Substitutions in a minibinder against a bacterial metal-binding protein

The binder covered a surface of a bacterial metal-binding protein made up of loops, the adjoining helices and a short stretch of strand, where exposed hydrophobic side chains lay among polar groups. All structures and binding outcomes described here were computed, and none was measured.

Target sequence: MEGIQSKVDGFFPKNKEIPVESIQIKEELRKLCEKNQCGYYNKNWTCPPAVGSLEEGEKRVKKYTKFILVYDVYELKSSFDLKGMMAGAKDFSDRLLKLKKEIGNSTNFMMLGAGGCRLCEKCAYIDGEECKRPEDAIISCEAHGIDVMSLMKQHGLKYNNGVNTVTYIGGVLHS

Starting sequence of the 68-residue binder: QNFETLLVSIRPNPEDPDEPYRVRFVLQDEDGRISTHDMYISVDEQGRYMRLYGMQVSPEEFEEARRN

Folding the sequences together gives this model.
């Protein structure tokens, strides 16, 4: 049976497995979400406050012992290429979902994503309704309070890949 | 995503000294509906313009856009 690492390699050639104990949960990341920098705070089932406290998130993450950090770098037409940034985020998120489905439910794992959920044009959270795609939704590293820039640097990976690029980060928690 | 974007402004962000600039876009979807999107720019110890997700902003593009 093909293992998780082999499946990850097929979807994200840029990856590195790290121990979960090396992941720090930082309250200042939750405060950035509360400032609504990404536009999803209190508007999405995968973002605060709906995802719960940092303590609850840490318990979910710490159930696992290994994290396969995945990332990809997208080139932008300019420093203000918002359309390119959004297209890269969608491509990255779609690939994470495909990987999640490839790993399947027979393996104990949890996906971490990048940014707010983009599965629905309007998240059901806004209307006070249950998530319409709960098995597909992926909660981000940032929503868990994971400082992905520091984590990449700690493990010898480049978060900043030069002018007019953007890097998205996610991964697979497993044991 | 079927939308057009227009950079509207780069302005000081006095609310957060760690992210001193706000960049605002106007988005128009295919039905003509208008919305806005904001992103925030920090300056690191080396003077580079940065935002979330590891994006380094071209200093030339930033200063040109700010003058407009």
């Amino acid at each position: 049976m093909e293992g998780i690492q082999s499946k990850v390699d097929g979807f994200f050639p840029k990856n590195k497995e790290i121990p979960v104990e090396s992941i720090q949960i930082k309250e200042e990341l939750r405060k950035l979400c509360e400032k609504n920098q990404c536009g999803y705070y209190n508007k999405n089932w995968t973002c605060p406050p709906a995802v719960g406290s940092l303590e609850e998130g840490e318990k979910r993450v710490k159930k696992y012992t290994k994290f396969i950090l995945v990332y990809d770098v997208y080139e932008l037409k300019s420093s203000f290429d918002l359309k390119g940034m959004m297209a890269g985020a969608k491509d990255f998120s779609d690939r994470l979902l495909k990987l999640k489905k490839e790993i399947g439910n027979s393996t104990n794992f949890m996906m971490l994503g990048a940014g707010g959920c983009r599965l629905c044009e309007k998240c059901a959270y806004i209307d006070g309704e249950e998530c319409k795609r709960p098995e597909d939704a992926i909660i981000s590293c940032e929503a868990h309070g994971i400082d992905v820039m520091s984590l990449m640097k700690q493990h010898g990976l480049k978060y900043n890949n030069g002018v007019n690029t953007v890097t998205y980060i996610g991964g697979v928690l497993h044991s | 995503q079927n939308f057009e974007t227009l950079l509207v402004s780069i302005r000081p962000n006095p609310e957060d000294p760690d992210e001193p600039y706000r960049v605002r876009f106007v988005l128009q979807d295919e039905d003509g509906r208008i919305s806005t999107h904001d992103m925030y720019i920090s300056v690191d110890e080396q003077g580079r313009y940065m935002r979330l997700y590891g994006m380094q902003v071209s200093p030339e593009e930033f200063e040109e856009a700010r003058r407009n």

Each step altered the working design, meaning the best one so far, and was compared with it.

With Q1S, V23D and V57W, the binder was predicted to hold the target far less firmly. No reliable pose emerged. Terminal Q1 had only grazed the target, whereas strand residue V23 had rested on target F80 and loop residue V57 on target S79. A charge beside the phenyl ring or a bulky indole in the loop may have been responsible.

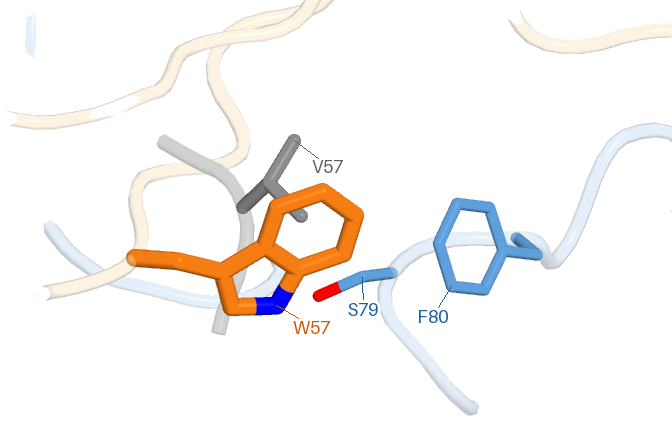
V57W overlaid on the earlier pose near target S79 and F80, with the old side chain gray, the new one orange and target residues blue. Each close-up shows one of several predicted models, with close polar atoms joined by dashes; the discussion ignores those that don't recur across predictions.

When F3S, E4K and G54L were applied, predicted binding weakened greatly, and the pose became uncertain. In the first strand, F3 had lain against target K83 and M86, while E4 was peripheral. The backbone of G54 had hydrogen-bonded to target Y159. Serine removed an aromatic surface, and leucine may have crowded the loop.

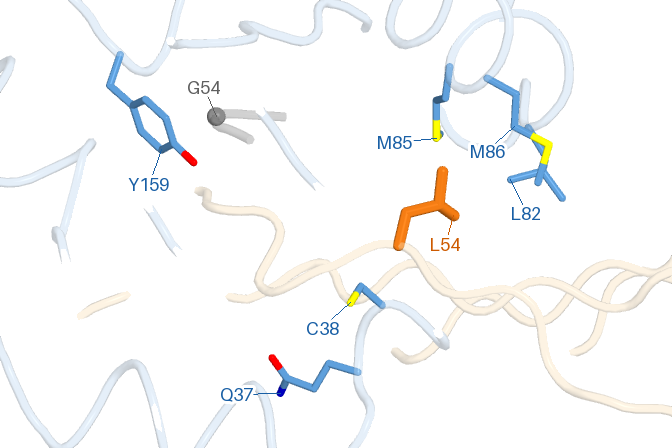
G54L overlaid on the earlier pose near target Q37, M85 and Y159.

Carrying F62L, the design was probably a weaker binder than the working design. It had no dependable pose. Helical F62 had scarcely reached target F80, so the contacts offered little explanation.

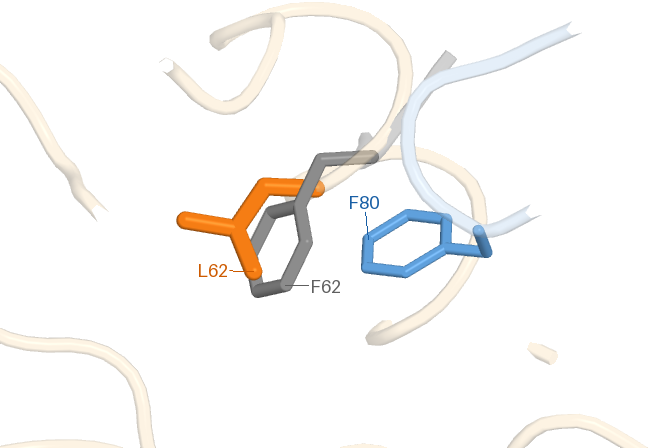
F62L beside target F80.

In the presence of L27E, L52Y and E61Q, modelled binding appeared greatly diminished, with no settled pose. Strand residue L27 had met target L82, a poor neighbour for a carboxylate. Loop residue L52 had made little contact, while helical E61 had hydrogen-bonded to target N164 and the backbone of target S79. Their separate effects were unresolved.

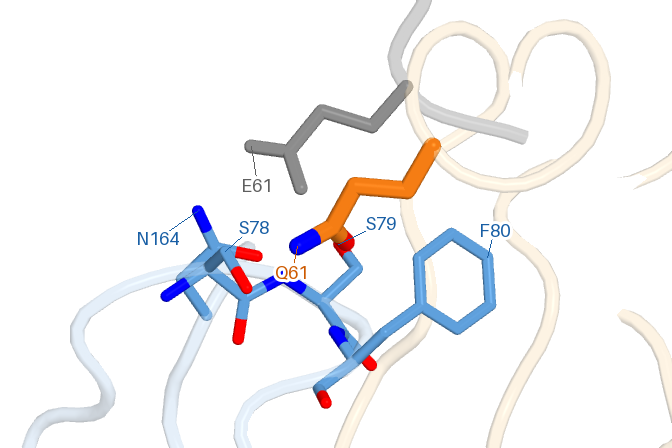
E61Q overlaid on the earlier pose near target S78, S79 and N164.

The binder bearing F3Y, L27K and Q56R was predicted to engage the target far less tightly. Its placement was unreliable. Tyrosine kept the ring at position 3, but lysine again put a charge beside target L82. Arginine replaced a loop glutamine that had hydrogen-bonded to target N160.

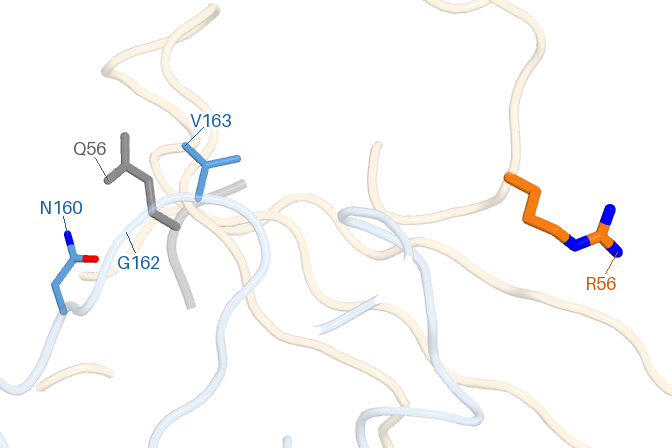
Q56R overlaid on the earlier pose near target N160, G162 and V163.

With Y53R, S58N and F62Y, the modelled binder held the target much less firmly and lacked a credible pose. Loop residue Y53 had leaned on target Y168, with backbone hydrogen bonds to target Y159 and T167, and the backbone of S58 had bonded to target S79. The loss could not be assigned to one substitution.

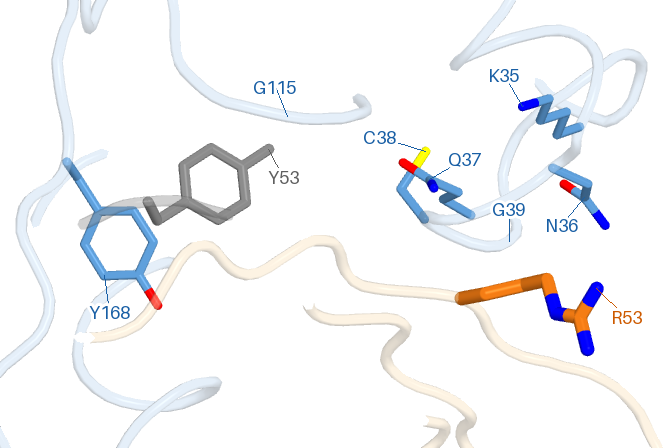
Y53R overlaid on the earlier pose near target Q37, C38 and Y168.

When F62Y was applied alone, computed binding weakened sharply, again without a trustworthy pose. One hydroxyl was thus enough to produce a loss like that of the previous step. Since leucine had also fared poorly, phenylalanine may have been needed to seat the binder's own helix.

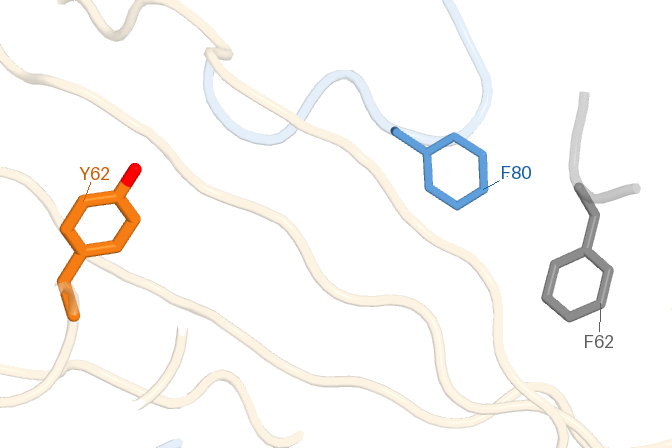
F62Y overlaid on the earlier pose beside target F80.

Carrying Q1R, H37Y and Y40I, the design was predicted to be a weaker binder. R1 found no stable partner. In the third strand, Y37 kept the contact with target L82 and added target M86, while I40 still met target Q37. Binder E61 lost its hydrogen bond to target N164, but that bond later proved dispensable, leaving the decline unexplained.

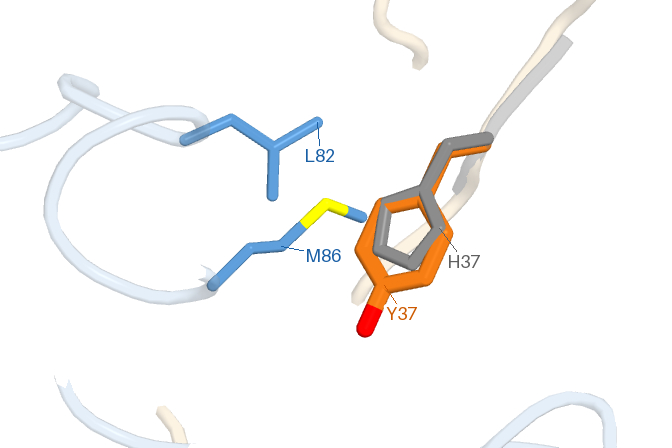
H37Y beside target L82 and M86.

In the presence of Y53H, predicted binding appeared greatly enhanced, and this variant became the working design. The smaller histidine only brushed target M149, without the tyrosine's earlier contacts. Elsewhere, binder V57 and E61 gained contact with target F80, and S58 with target V163, while A65 left target F80 and E61 lost its bond to target N164. The loop may have settled differently, although the contacts did not clearly explain so large a gain.

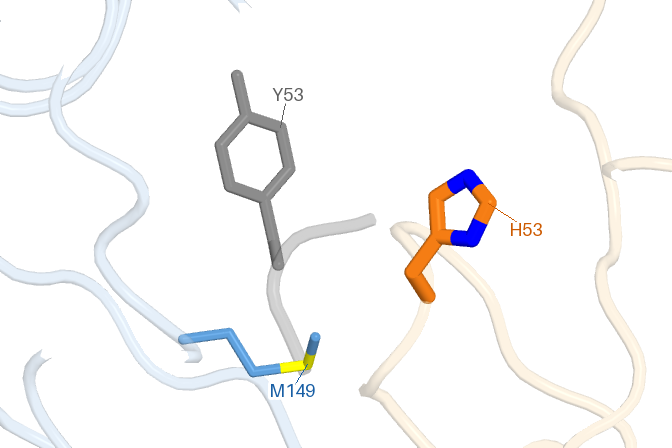
Y53H near target M149, with the old binder overlaid on the new pose.

The binder bearing R51N was expected to engage the target less tightly than the working design. In this loop, arginine had lain against target M85 and hydrogen-bonded to the backbone of target S79 and T165. Asparagine hardly reached target M85, and binder M55 shifted away from target Y159, V166 and T167. The shorter side chain perhaps left the site underfilled.

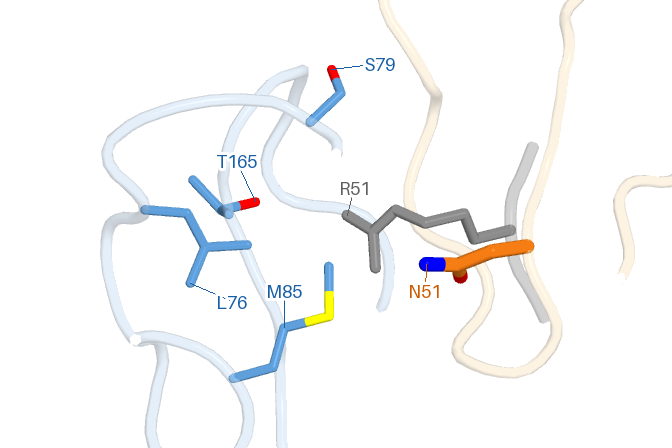
R51N near target S79, M85 and T165.

With Q1N, I10V and R51M, the binder was predicted to hold the target more firmly, and all three were carried forward. N1 and V10 drew back from target M86 and F80, respectively. M51 gave up the arginine's hydrogen bonds but rested on target F80, and binder H37 moved from target L82 to Q37. Length and nonpolar surface may therefore have mattered more than hydrogen bonding at position 51, though R51M was not tested alone.

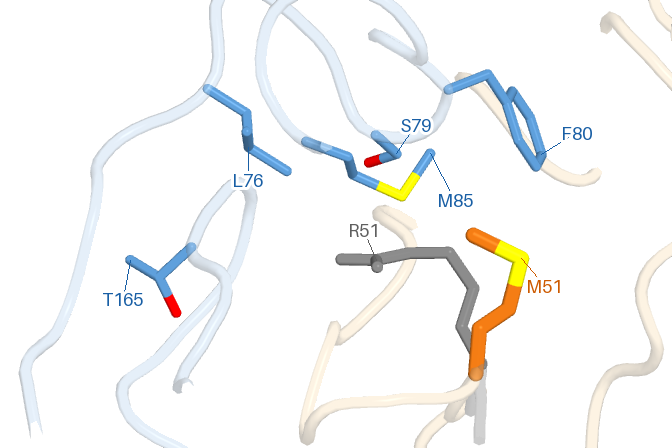
R51M near target S79, F80 and M85.

When I41P, E45G and E61P were applied, modelled binding weakened severely, and no pose could be trusted. Strand residue I41 had grazed target F80, and loop residue E45 had no regular partner. E61 had covered target S78, S79 and F80. Proline lacks a backbone amide hydrogen and could have disrupted either the strand or the helix.

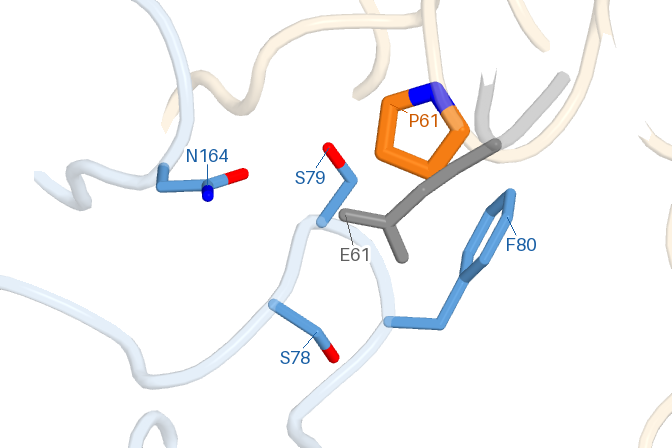
E61P overlaid on the earlier pose near target S78, S79 and F80.

Carrying E4Q, E19D and E61R, the design was probably a much weaker binder, with an uncertain pose. E4 had been marginal, but loop residue E19 had formed a salt bridge with target K35 and a hydrogen bond to target Q37. Aspartate shortened that reach, while arginine at position 61 could not accept a hydrogen bond from the target backbone.

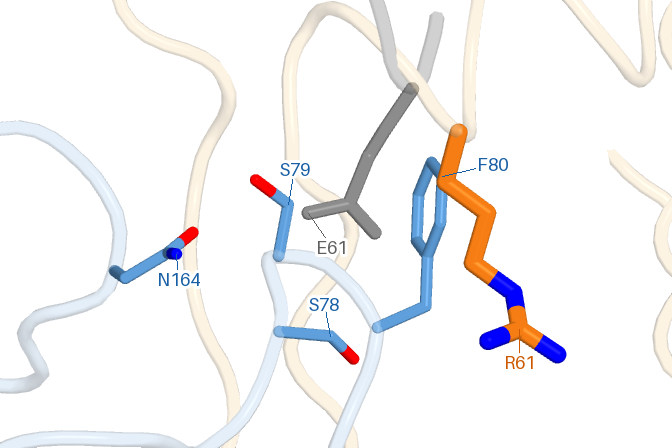
E61R overlaid on the earlier pose near target S78, S79 and F80.

In the presence of E19L, L52P and Q56E, computed binding appeared enhanced, and this became the working design. L19 traded polar bonds for packing against target L32, K35 and Q37. P52 stayed on target Q37 and C38, possibly stiffening the loop. E56 still bonded to target N160 and touched target V163, but lost the backbone pairing with target N164. Binder H37 shifted to target C38 and G39. No single substitution could be credited.

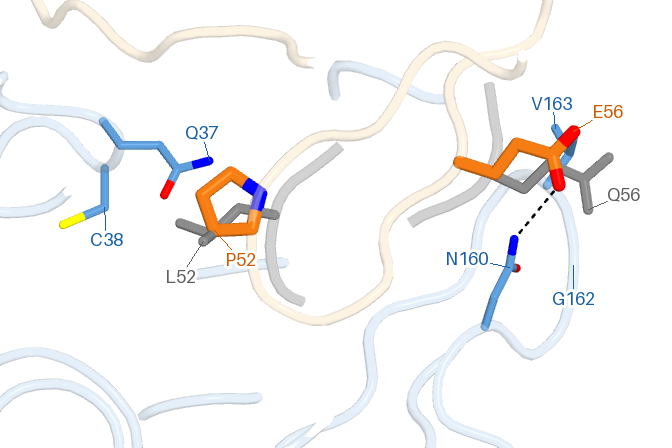
Q56E and L52P near target Q37, C38, N160 and V163.

The binder bearing N1Q, F25T and R48H was predicted to engage the target less tightly. Positions 1 and 48 remained peripheral. In the second strand, F25 had spanned target F80 and L82, whereas threonine reached only the leucine. Binder I41 also left target F80, and H53 lost hydrogen bonds it had by then formed with target E142 and Y159. Thinner coverage of target F80 was a plausible cause.

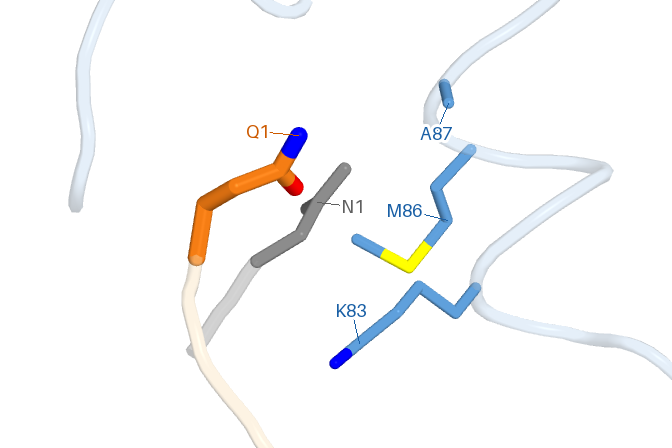
N1Q near target K83, M86 and A87.

With F3W, L19P and E61L, the modelled binder held the target less firmly. W3 retained the phenylalanine's contacts, but P19 kept only target L32, losing target K35 and Q37. L61 still covered target S78 to F80 but could not hydrogen-bond to their backbone. Either loss may have contributed.

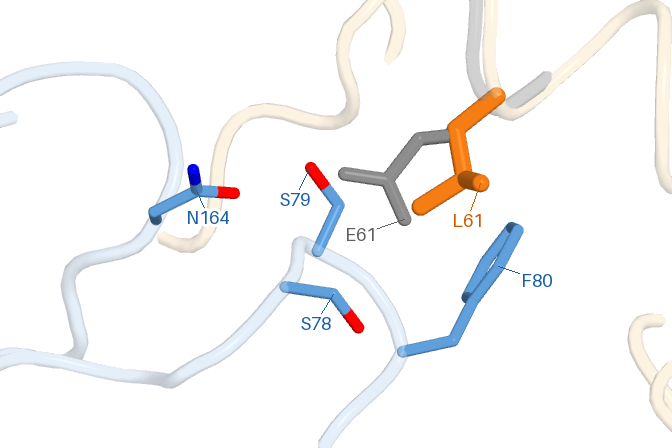
E61L near target S78, S79 and F80.

When M55I was applied, predicted binding persisted essentially unchanged, and the working design was kept. Both side chains nestled against target L76, M85 and V166, suggesting that this hydrophobic site accepted either a flexible or a branched residue.

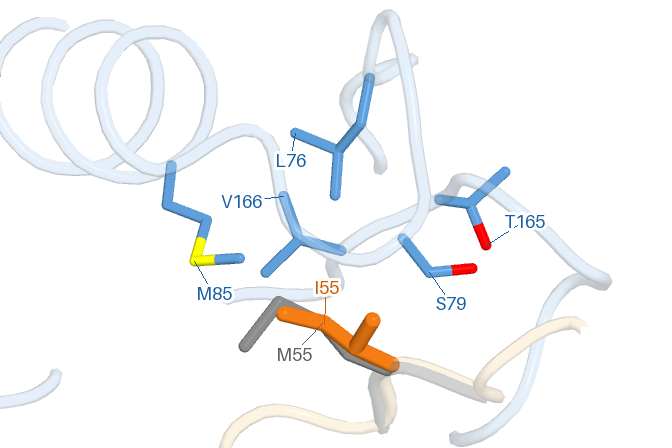
M55I near target L76, M85 and V166.

The best design overall carried Q1N, I10V, E19L, R51M, L52P, Y53H and Q56E. Its interface was modelled with confidence, and it was predicted to bind far better than the starting design.

Final sequence: NNFETLLVSVRPNPEDPDLPYRVRFVLQDEDGRISTHDMYISVDEQGRYMMPHGMEVSPEEFEEARRN

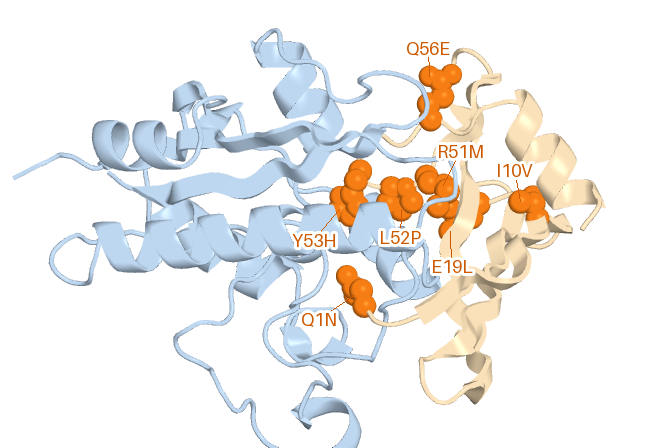
The final complex, with the target pale blue, the binder pale orange and side chains that differ from the start shown as orange spheres.

The predictions favored hydrophobic coverage of target F80 and L82, supplied by binder F3, V23, F25, L27, M51 and V57, with methionine or isoleucine at position 55 against target L76, M85 and V166. They favored histidine at position 53, the clearest single gain, which in the final model bonded to target E142, Y159 and T167. The best design also placed binder L19 and acidic D16 and D18 around target K35, P52 on target Q37 and C38, and E56 at target N160. It retained G54, a hydrogen-bond acceptor in E61, and phenylalanine at position 62 despite its slight contact.

The predictions disfavored asparagine at position 51 and leucine or tyrosine at position 62. Charges at positions 23 and 27, a small polar residue at 3 or 25, bulk at 54 or 57, and any tested replacement of E61 also accompanied weaker predicted binding, though only in combination with other substitutions.